# Tuning a nanobody against an OmpA-like domain

An arginine on a helix, close to a loop bearing two phenylalanines, is the landmark of this site on an OmpA-like domain-containing protein from Candidatus Thiomargarita nelsonii. The binder was a 116-residue nanobody.

Target sequence: MALTLQPGTERQLEALVAVLINLPNLTVEIHGHTDIQPFAGFSLVESKKRNKILSDKRAATVADALNSRGIDKTRLKIYGHGQEQPLIPVNSPDAWAKNRRVEIKVK

Starting nanobody: QVQLVESGGGLVQPGGRLRLSCAASGFTSINFVVQWYRQSPGTERELVAAITIGEGRADYGDSVKGRFTISRDNAKTTVYLEMNSLKPEDTATYYCSAEYLLEDYWGRGTQVTVSS

Predicted starting complex, target first:
């Protein structure tokens, strides 16, 4: 089962916690992603490194939110993908907004 | 509730120095990045520097490398931007920003003016 989190995630997280409490054998993969929007004064290489860190942190904040709501950390796996796995591989503001995301995979 | 509040802006002569502060509250995790942006009238917002709150790993835009230093306090609740060798082109409103649980948070900004 897969779920994409969007801004205003608290209701989505509460719903996910309810599922995970009722099904204690499930594990959760948390996949962080960024866009490819350029930053002036940062090279492409620097931007990729920055986005890798950002995607790791994006996923980690979700894991912390689940853990604080009672989900044991051993059930949570974090993956940061930087800008390397776009949902919509186009250079536009709309595509960038959709690529900035967290995907939840429940196993 | 998550909040970011900047302070420390002001008027300074070229070659001068200032230290900006960003007080961060309402975060329940250290797994986030605080970023300093700046914007002058008629320009796009520029990323100046960033720091990972947990690790203290810093990154800088080319225009400020060697002159600006980003850091945080031991409690990890305040982020600093130490600005040295200030130039007129550093004149801007400076904003701190962070993303937390997929929401972007911004301070209201603090003005830095470098003028002779």
């Amino acid at each position: 089962m897969a779920l994409t989190l969007q801004p205003g995630t608290e209701r989505q997280l509460e719903a996910l916690v309810a599922v995970l409490i009722n099904l204690p054998n499930l594990t959760v993969e948390i996949h962080g992603h960024t866009d490819i929007q350029p930053f002036a004064g940062f090279s492409l290489v620097e931007s990729k490194k920055r986005n890798k860190i950002l995607s790791d942190k994006r996923a980690a904040t979700v894991a912390d939110a689940l853990n604080s709501r009672g989900i044991d950390k051993t059930r949570l796996k974090i993956y940061g993908h930087g800008q390397e796995q776009p949902l919509i591989p186009v250079n536009s503001p709309d595509a960038w907004a959709k690529n900035r995301r967290v995907e939840i995979k429940v196993k | 509730q998550v909040q970011l509040v900047e302070s420390g802006g002001g008027l300074v002569q070229p070659g001068g120095r200032l230290r900006l502060s960003c007080a961060a509250s309402g975060f329940t995790s250290i797994n986030f990045v605080v970023q300093w942006y700046r914007q002058s009238p008629g320009t796009e917002r520029e990323l100046v520097a960033a720091i990972t709150i947990g690790e203290g790993r810093a990154d800088y835009g080319d225009s400020v490398k060697g002159r600006f230093t980003i850091s945080r306090d031991n409690a990890k609740t305040t982020v600093y931007l130490e600005m040295n060798s200030l130039k007129p082109e550093d004149t801007a409103t400076y904003y701190c920003s962070a993303e937390y649980l997929l929401e972007d948070y911004w301070g209201r900004g603090t003005q830095v003016t470098v003028s002779s």

All structures and binding outcomes here were predicted by a computer model, and none was measured. Residues are numbered sequentially along each chain, without an antibody numbering scheme. Each design added substitutions to the parent, the best binder up to that point, and was compared with it.

## Design 1: E99W

In the binder's CDR3, E99 lay against target R58 and formed a salt bridge with it. Incorporating E99W was predicted to reduce affinity sharply. The model found no reliable way to dock the variant, probably because tryptophan removed the charge pairing and added considerable bulk.

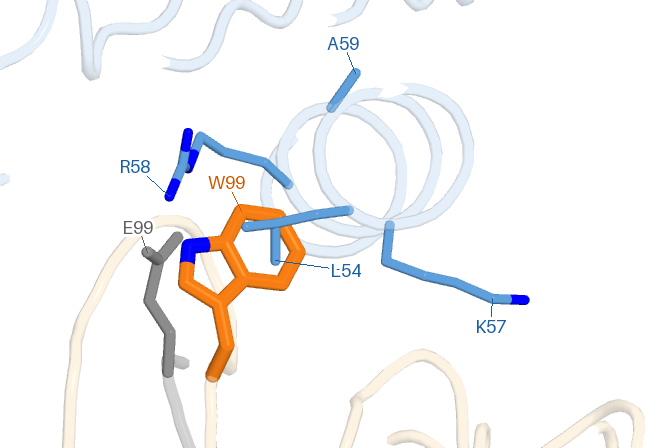
E99W overlaid on the parent's pose near target L54, K57 and R58, with the old side chain gray, the new one orange and target residues blue. In every panel, a dashed line is a polar contact in that particular model; only those that persist from model to model count as bonds in the text.

## Design 2: Y100M and L102N

Also in CDR3, Y100 rested on target T61, while L102 nestled among target L5, Q6, T9, R58, R101 and V102. Introduced together, Y100M and L102N gave a predicted affinity that was severely compromised. No dependable pose emerged. A polar asparagine may have been costly in leucine's enclosed position, although the two effects could not be separated.

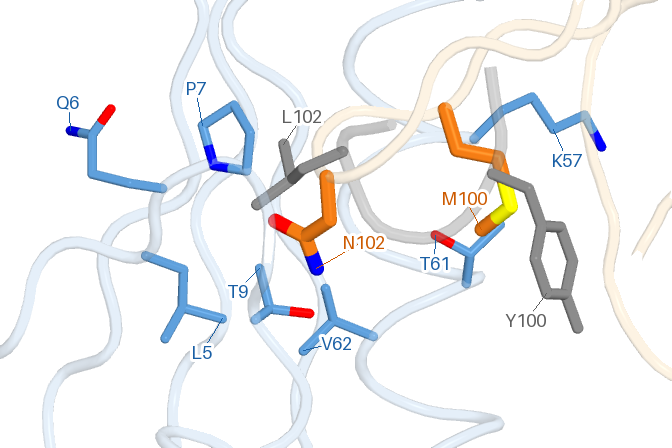
Y100M and L102N overlaid on the parent's pose near target L5, T9, T61 and V62.

## Design 3: L102W

Here the same leucine, surrounded by target residues including L5, R58 and V102, became tryptophan. In silico, the L102W variant's affinity fell far below the parent's. Its placement was uncertain even though the side chain remained hydrophobic, suggesting a pocket with limited room.

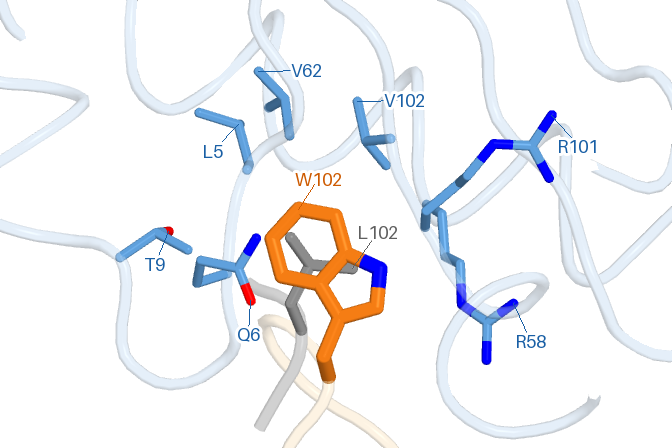
L102W beside target L5, R58, R101 and V102.

## Design 4: S29T and A50G

S29 in CDR1 touched and hydrogen-bonded to target D64, and A50 in CDR2 only grazed target R50. Incorporating S29T and A50G was predicted to boost affinity, and this design became the parent.

T29 and G50 made the same contacts as their predecessors. Elsewhere, binder N31 gained a backbone hydrogen bond to target T61, binder Q35 packed against target R50, and binder D59 met target F42. Losing the alanine's methyl group may have let the surfaces settle closer, but neither substitution was tested alone.

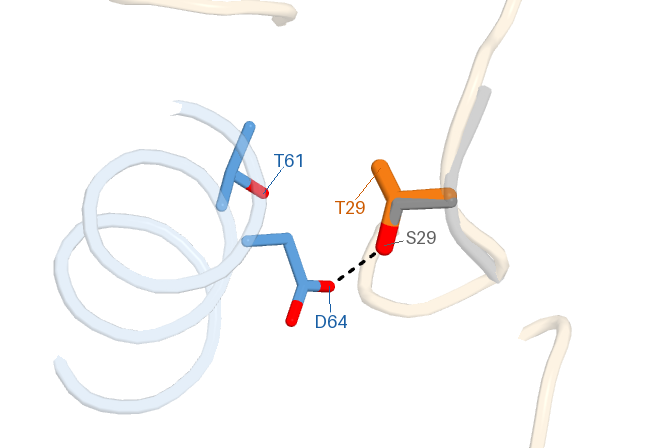
S29T beside target T61 and D64.

## Design 5: F32T

F32 in CDR1 made only marginal contact with target K57. Introduced into the binder, F32T gave a much weaker predicted affinity. T32 brushed target T61 and binder V33 reached target K57, but binder T29 lost its hydrogen bond to target D64. Direct contacts hardly explained so large a drop, so the aromatic ring may have supported the loop's shape.

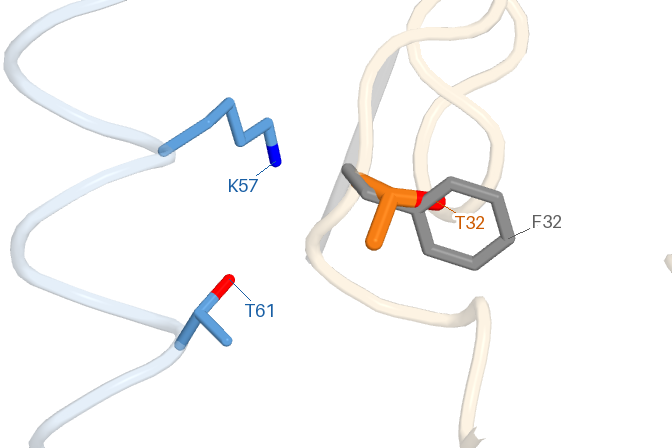
F32T near target K57 and T61.

## Design 6: N31G and E55A

N31 in CDR1 lay on target A60 and hydrogen-bonded to T61 and D64, while E55 in CDR2 formed a salt bridge with target K57. In silico, the double variant's affinity declined steeply relative to the parent.

G31 only skimmed the helix, A55 had no stable partner, and binder T29 let go of target D64. New CDR3 contacts with target P7 and G8 apparently could not offset the removal of polar interactions in two loops.

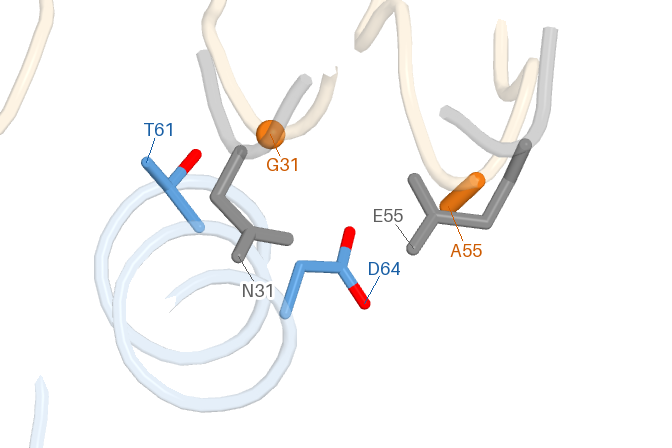
N31G and E55A, with the parent overlaid on the new pose and target T61 and D64 drawn.

## Design 7: Q35E

Q35, at the end of CDR1, packed against target R50 and hydrogen-bonded to it. Incorporating Q35E was predicted to raise affinity, and the substitution was carried forward in the new parent.

E35 formed a salt bridge with the arginine, and binder E103 gained packing on target G8. Glutamate is nearly the same shape as glutamine, so it likely added charge attraction without disturbing the fit.

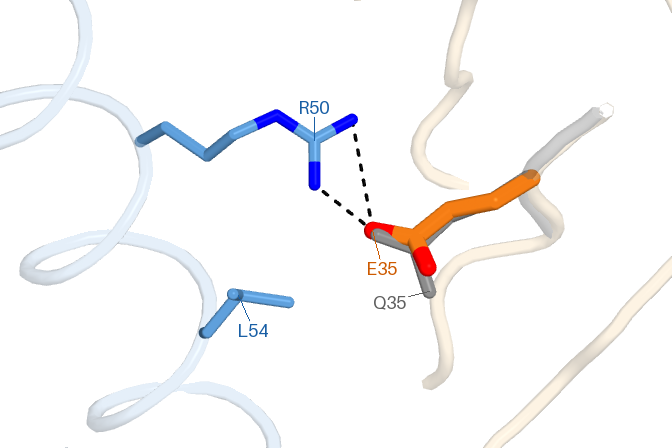
Q35E beside target R50 and L54.

## Design 8: E55K and E103R

Binder E55 paired with target K57, while E103 in CDR3 rested on target P7 and G8 and hydrogen-bonded to the G8 backbone. Introduced together, E55K and E103R gave a predicted affinity that was greatly diminished.

K55 found no lasting contact, and R103 kept only the packing on G8. Binder L101 gained a backbone hydrogen bond there, but binder T29 and K65 lost their bonds to target D64 and E46, respectively. Two charge reversals probably suited this lysine- and arginine-rich surface poorly.

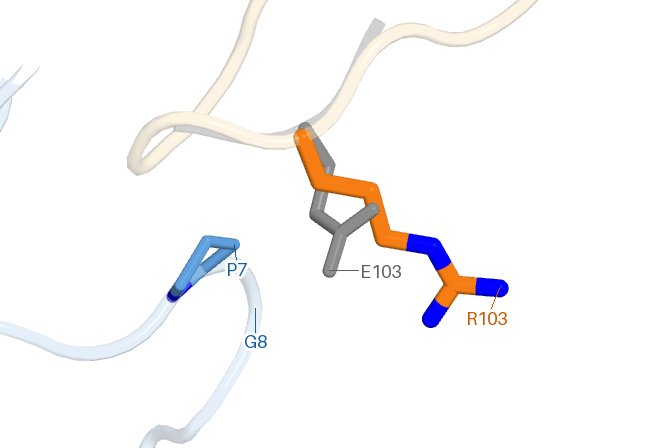
E103R beside target P7 and G8.

## Design 9: G50A and Y100W

Binder G50 lightly touched target R50, and binder Y100 leaned on target T61. In silico, affinity with G50A and Y100W declined relative to the parent.

W100 still covered T61, while A50 had no steady contact. Two gains from design 4 disappeared: binder N31's backbone bond to target T61 and binder D59's packing on target F42. This was consistent with glycine permitting a closer fit, though the tryptophan could also have been responsible.

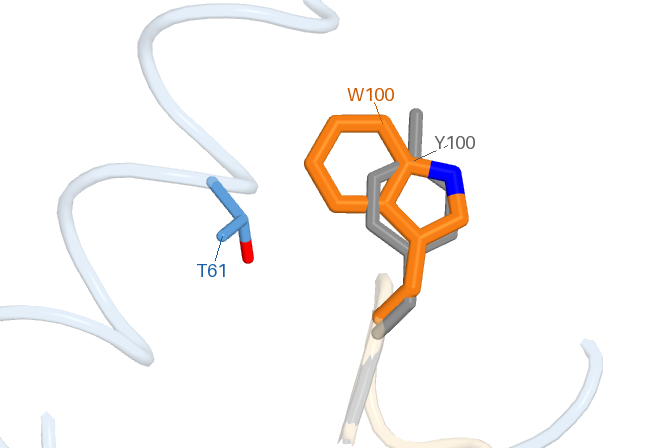
Y100W beside target T61.

## Design 10: T52Y

T52 in CDR2 sat against target K57. Incorporating T52Y was predicted to lower affinity. Yet Y52 touched both K57 and I53 on the target, and binder E46 and D59 gained packing on target A40 and R50, respectively. These added contacts did not explain the decline, although the large ring may have strained the fit.

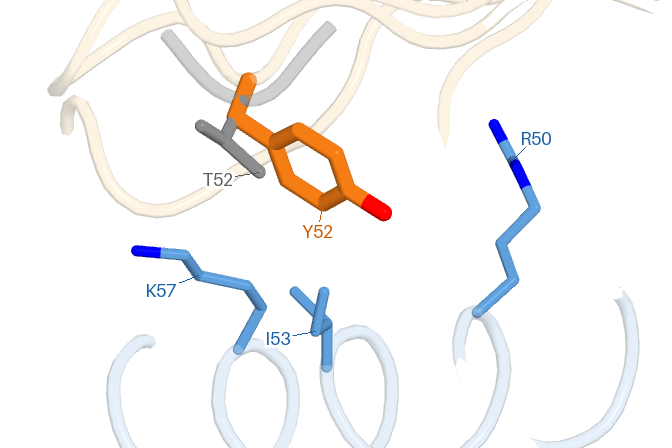
T52Y near target R50, I53 and K57.

## Design 11: Y100L

Binder Y100, whose partner was target T61, was replaced by leucine. Introduced alone, Y100L gave a predicted affinity that was essentially conserved, and the parent was retained. L100 still packed on T61, though binder E99 lost its packing on target R58. Neither tyrosine's ring nor its hydroxyl appeared necessary.

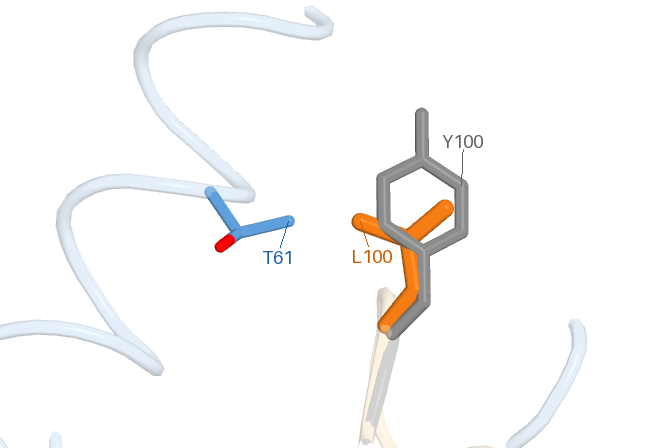
Y100L beside target T61.

## Design 12: D59K

D59 in CDR2 packed on target F42 and formed a salt bridge with target R50. In silico, the D59K variant's affinity dropped far below the parent's. K59 scarcely reached R50, and the salt bridge between binder K65 and target E46 was lost too. The lysine probably turned attraction to the arginine into repulsion.

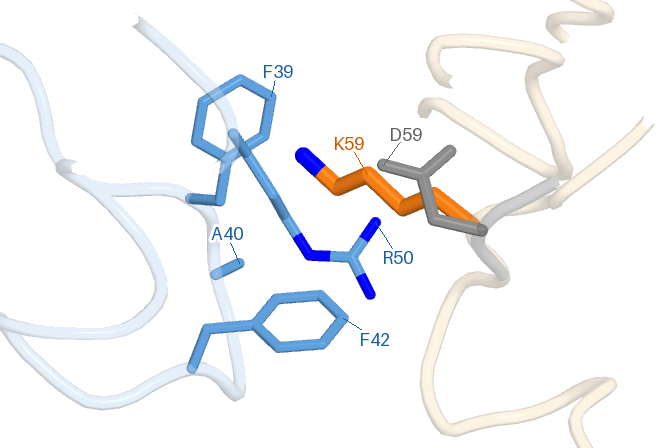
D59K, with the parent overlaid on the new pose, near target F39, F42 and R50.

## Design 13: L101K

L101 in CDR3 lay against target L13, T61 and V62. Incorporating L101K was predicted to cut affinity drastically. The variant could not be placed with confidence, plausibly because a charged amine is costly to bury in such a nonpolar patch.

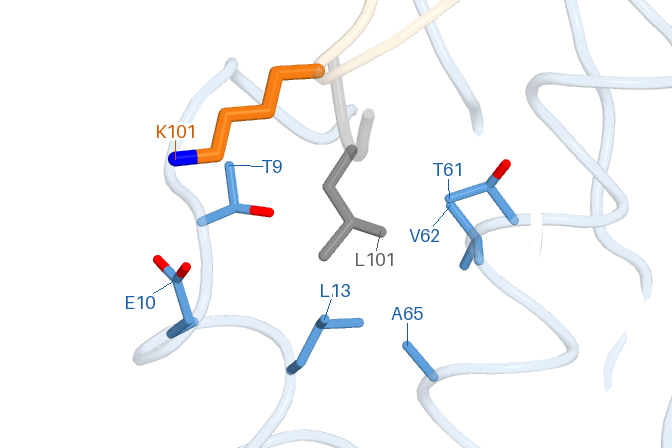
L101K near target L13, T61 and V62.

## Design 14: D59G

Binder D59, the partner of target F42 and R50, was stripped of its side chain. Introduced into the binder, D59G gave a predicted affinity that was reduced. G59 made no stable contact. Binder Y37 gained a hydrogen bond to target R50, but binder K65 and L101 parted from target E46 and L13, respectively.

The penalty was smaller than with lysine, suggesting that losing the acid hurt and adding a positive side chain hurt further.

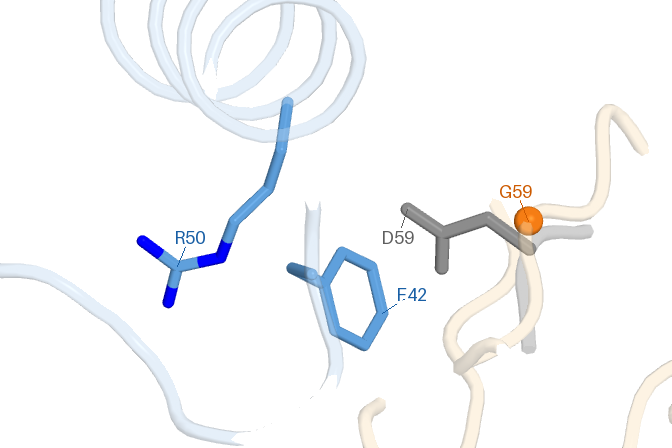
D59G near target F42 and R50.

## Design 15: D59R and L101S

Binder D59 engaged target F42 and R50, while binder L101 covered target L13, T61 and V62. In silico, affinity with D59R and L101S declined dramatically relative to the parent. No credible pose was found. Charge repulsion and lost hydrophobic packing were both plausible causes.

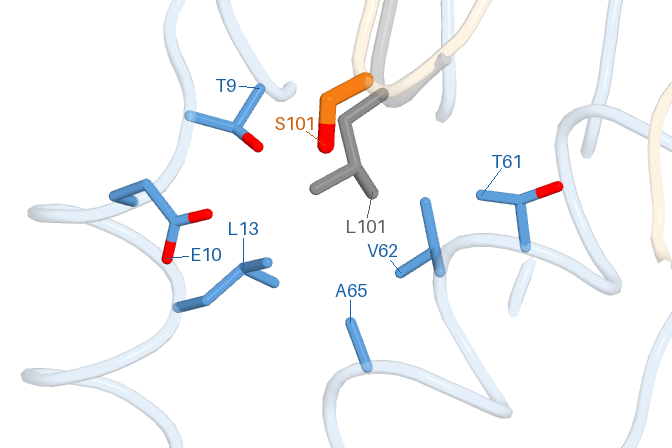
L101S overlaid on the parent's pose near target L13, T61 and V62.

## Design 16: D59N and L101A

The same two binder residues, D59 at target F42 and R50 and L101 at the target L13 patch, became asparagine and alanine. Incorporating D59N and L101A was predicted to weaken binding greatly.

The nanobody shifted position, leaving N59 skimming target F42, S43 and L44 and A101 without a steady partner. Binder N31 lost its backbone bond to target T61, and binder L47 left target R50. Removing a charge and shrinking a hydrophobic side chain likely loosened two anchors at once.

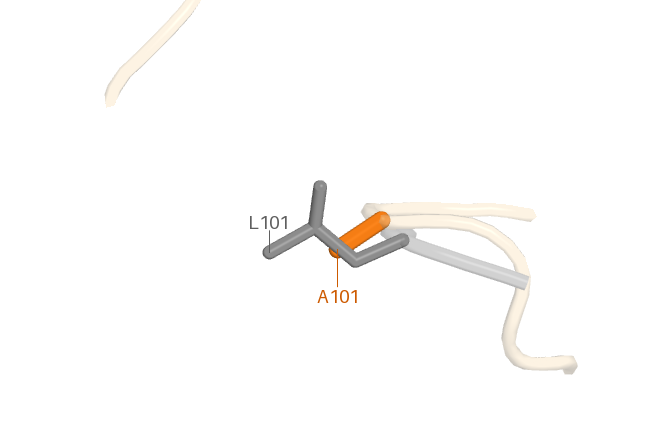
L101A with the parent overlaid on the new pose and no target residue close enough to draw.

## The best design and what the target favors

Design 7, carrying S29T, A50G and Q35E, was the best overall. Its interface was modelled with confidence, and its predicted affinity was far better than the starting nanobody's.

Final nanobody: QVQLVESGGGLVQPGGRLRLSCAASGFTTINFVVEWYRQSPGTERELVAGITIGEGRADYGDSVKGRFTISRDNAKTTVYLEMNSLKPEDTATYYCSAEYLLEDYWGRGTQVTVSS

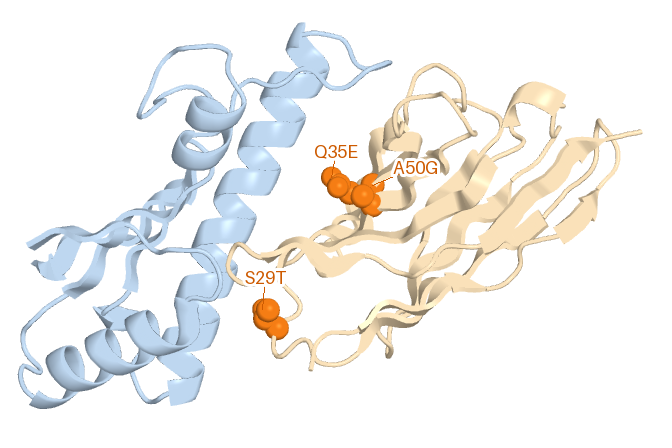
The final complex, with the target pale blue, the binder pale orange and side chains that differ from the start shown as orange spheres.

The predictions favored acidic binder residues opposite the target's basic ones: E35 and D59 at R50, E99 at R58 and, on evidence from paired substitutions only, E55 at K57. They also favored leucines at binder positions 101 and 102, filling the patches around target L13 and V62 and around L5 and V102. Binder position 100 accepted either tyrosine or leucine.

In the best model, binder T29 and N31 hydrogen-bonded to target D64, and binder E103 to the target G8 backbone. The binder's framework contributed as well, with L47 on target F39 and F42 and K65 paired with target E46. Phenylalanine at binder position 32 appeared worth keeping despite its slight contact, as did glycine at 50, more tentatively.

The predictions argued against positive charge in place of the binder's acids, charged or small residues at 101, and large aromatic rings at 52, 99 or 102.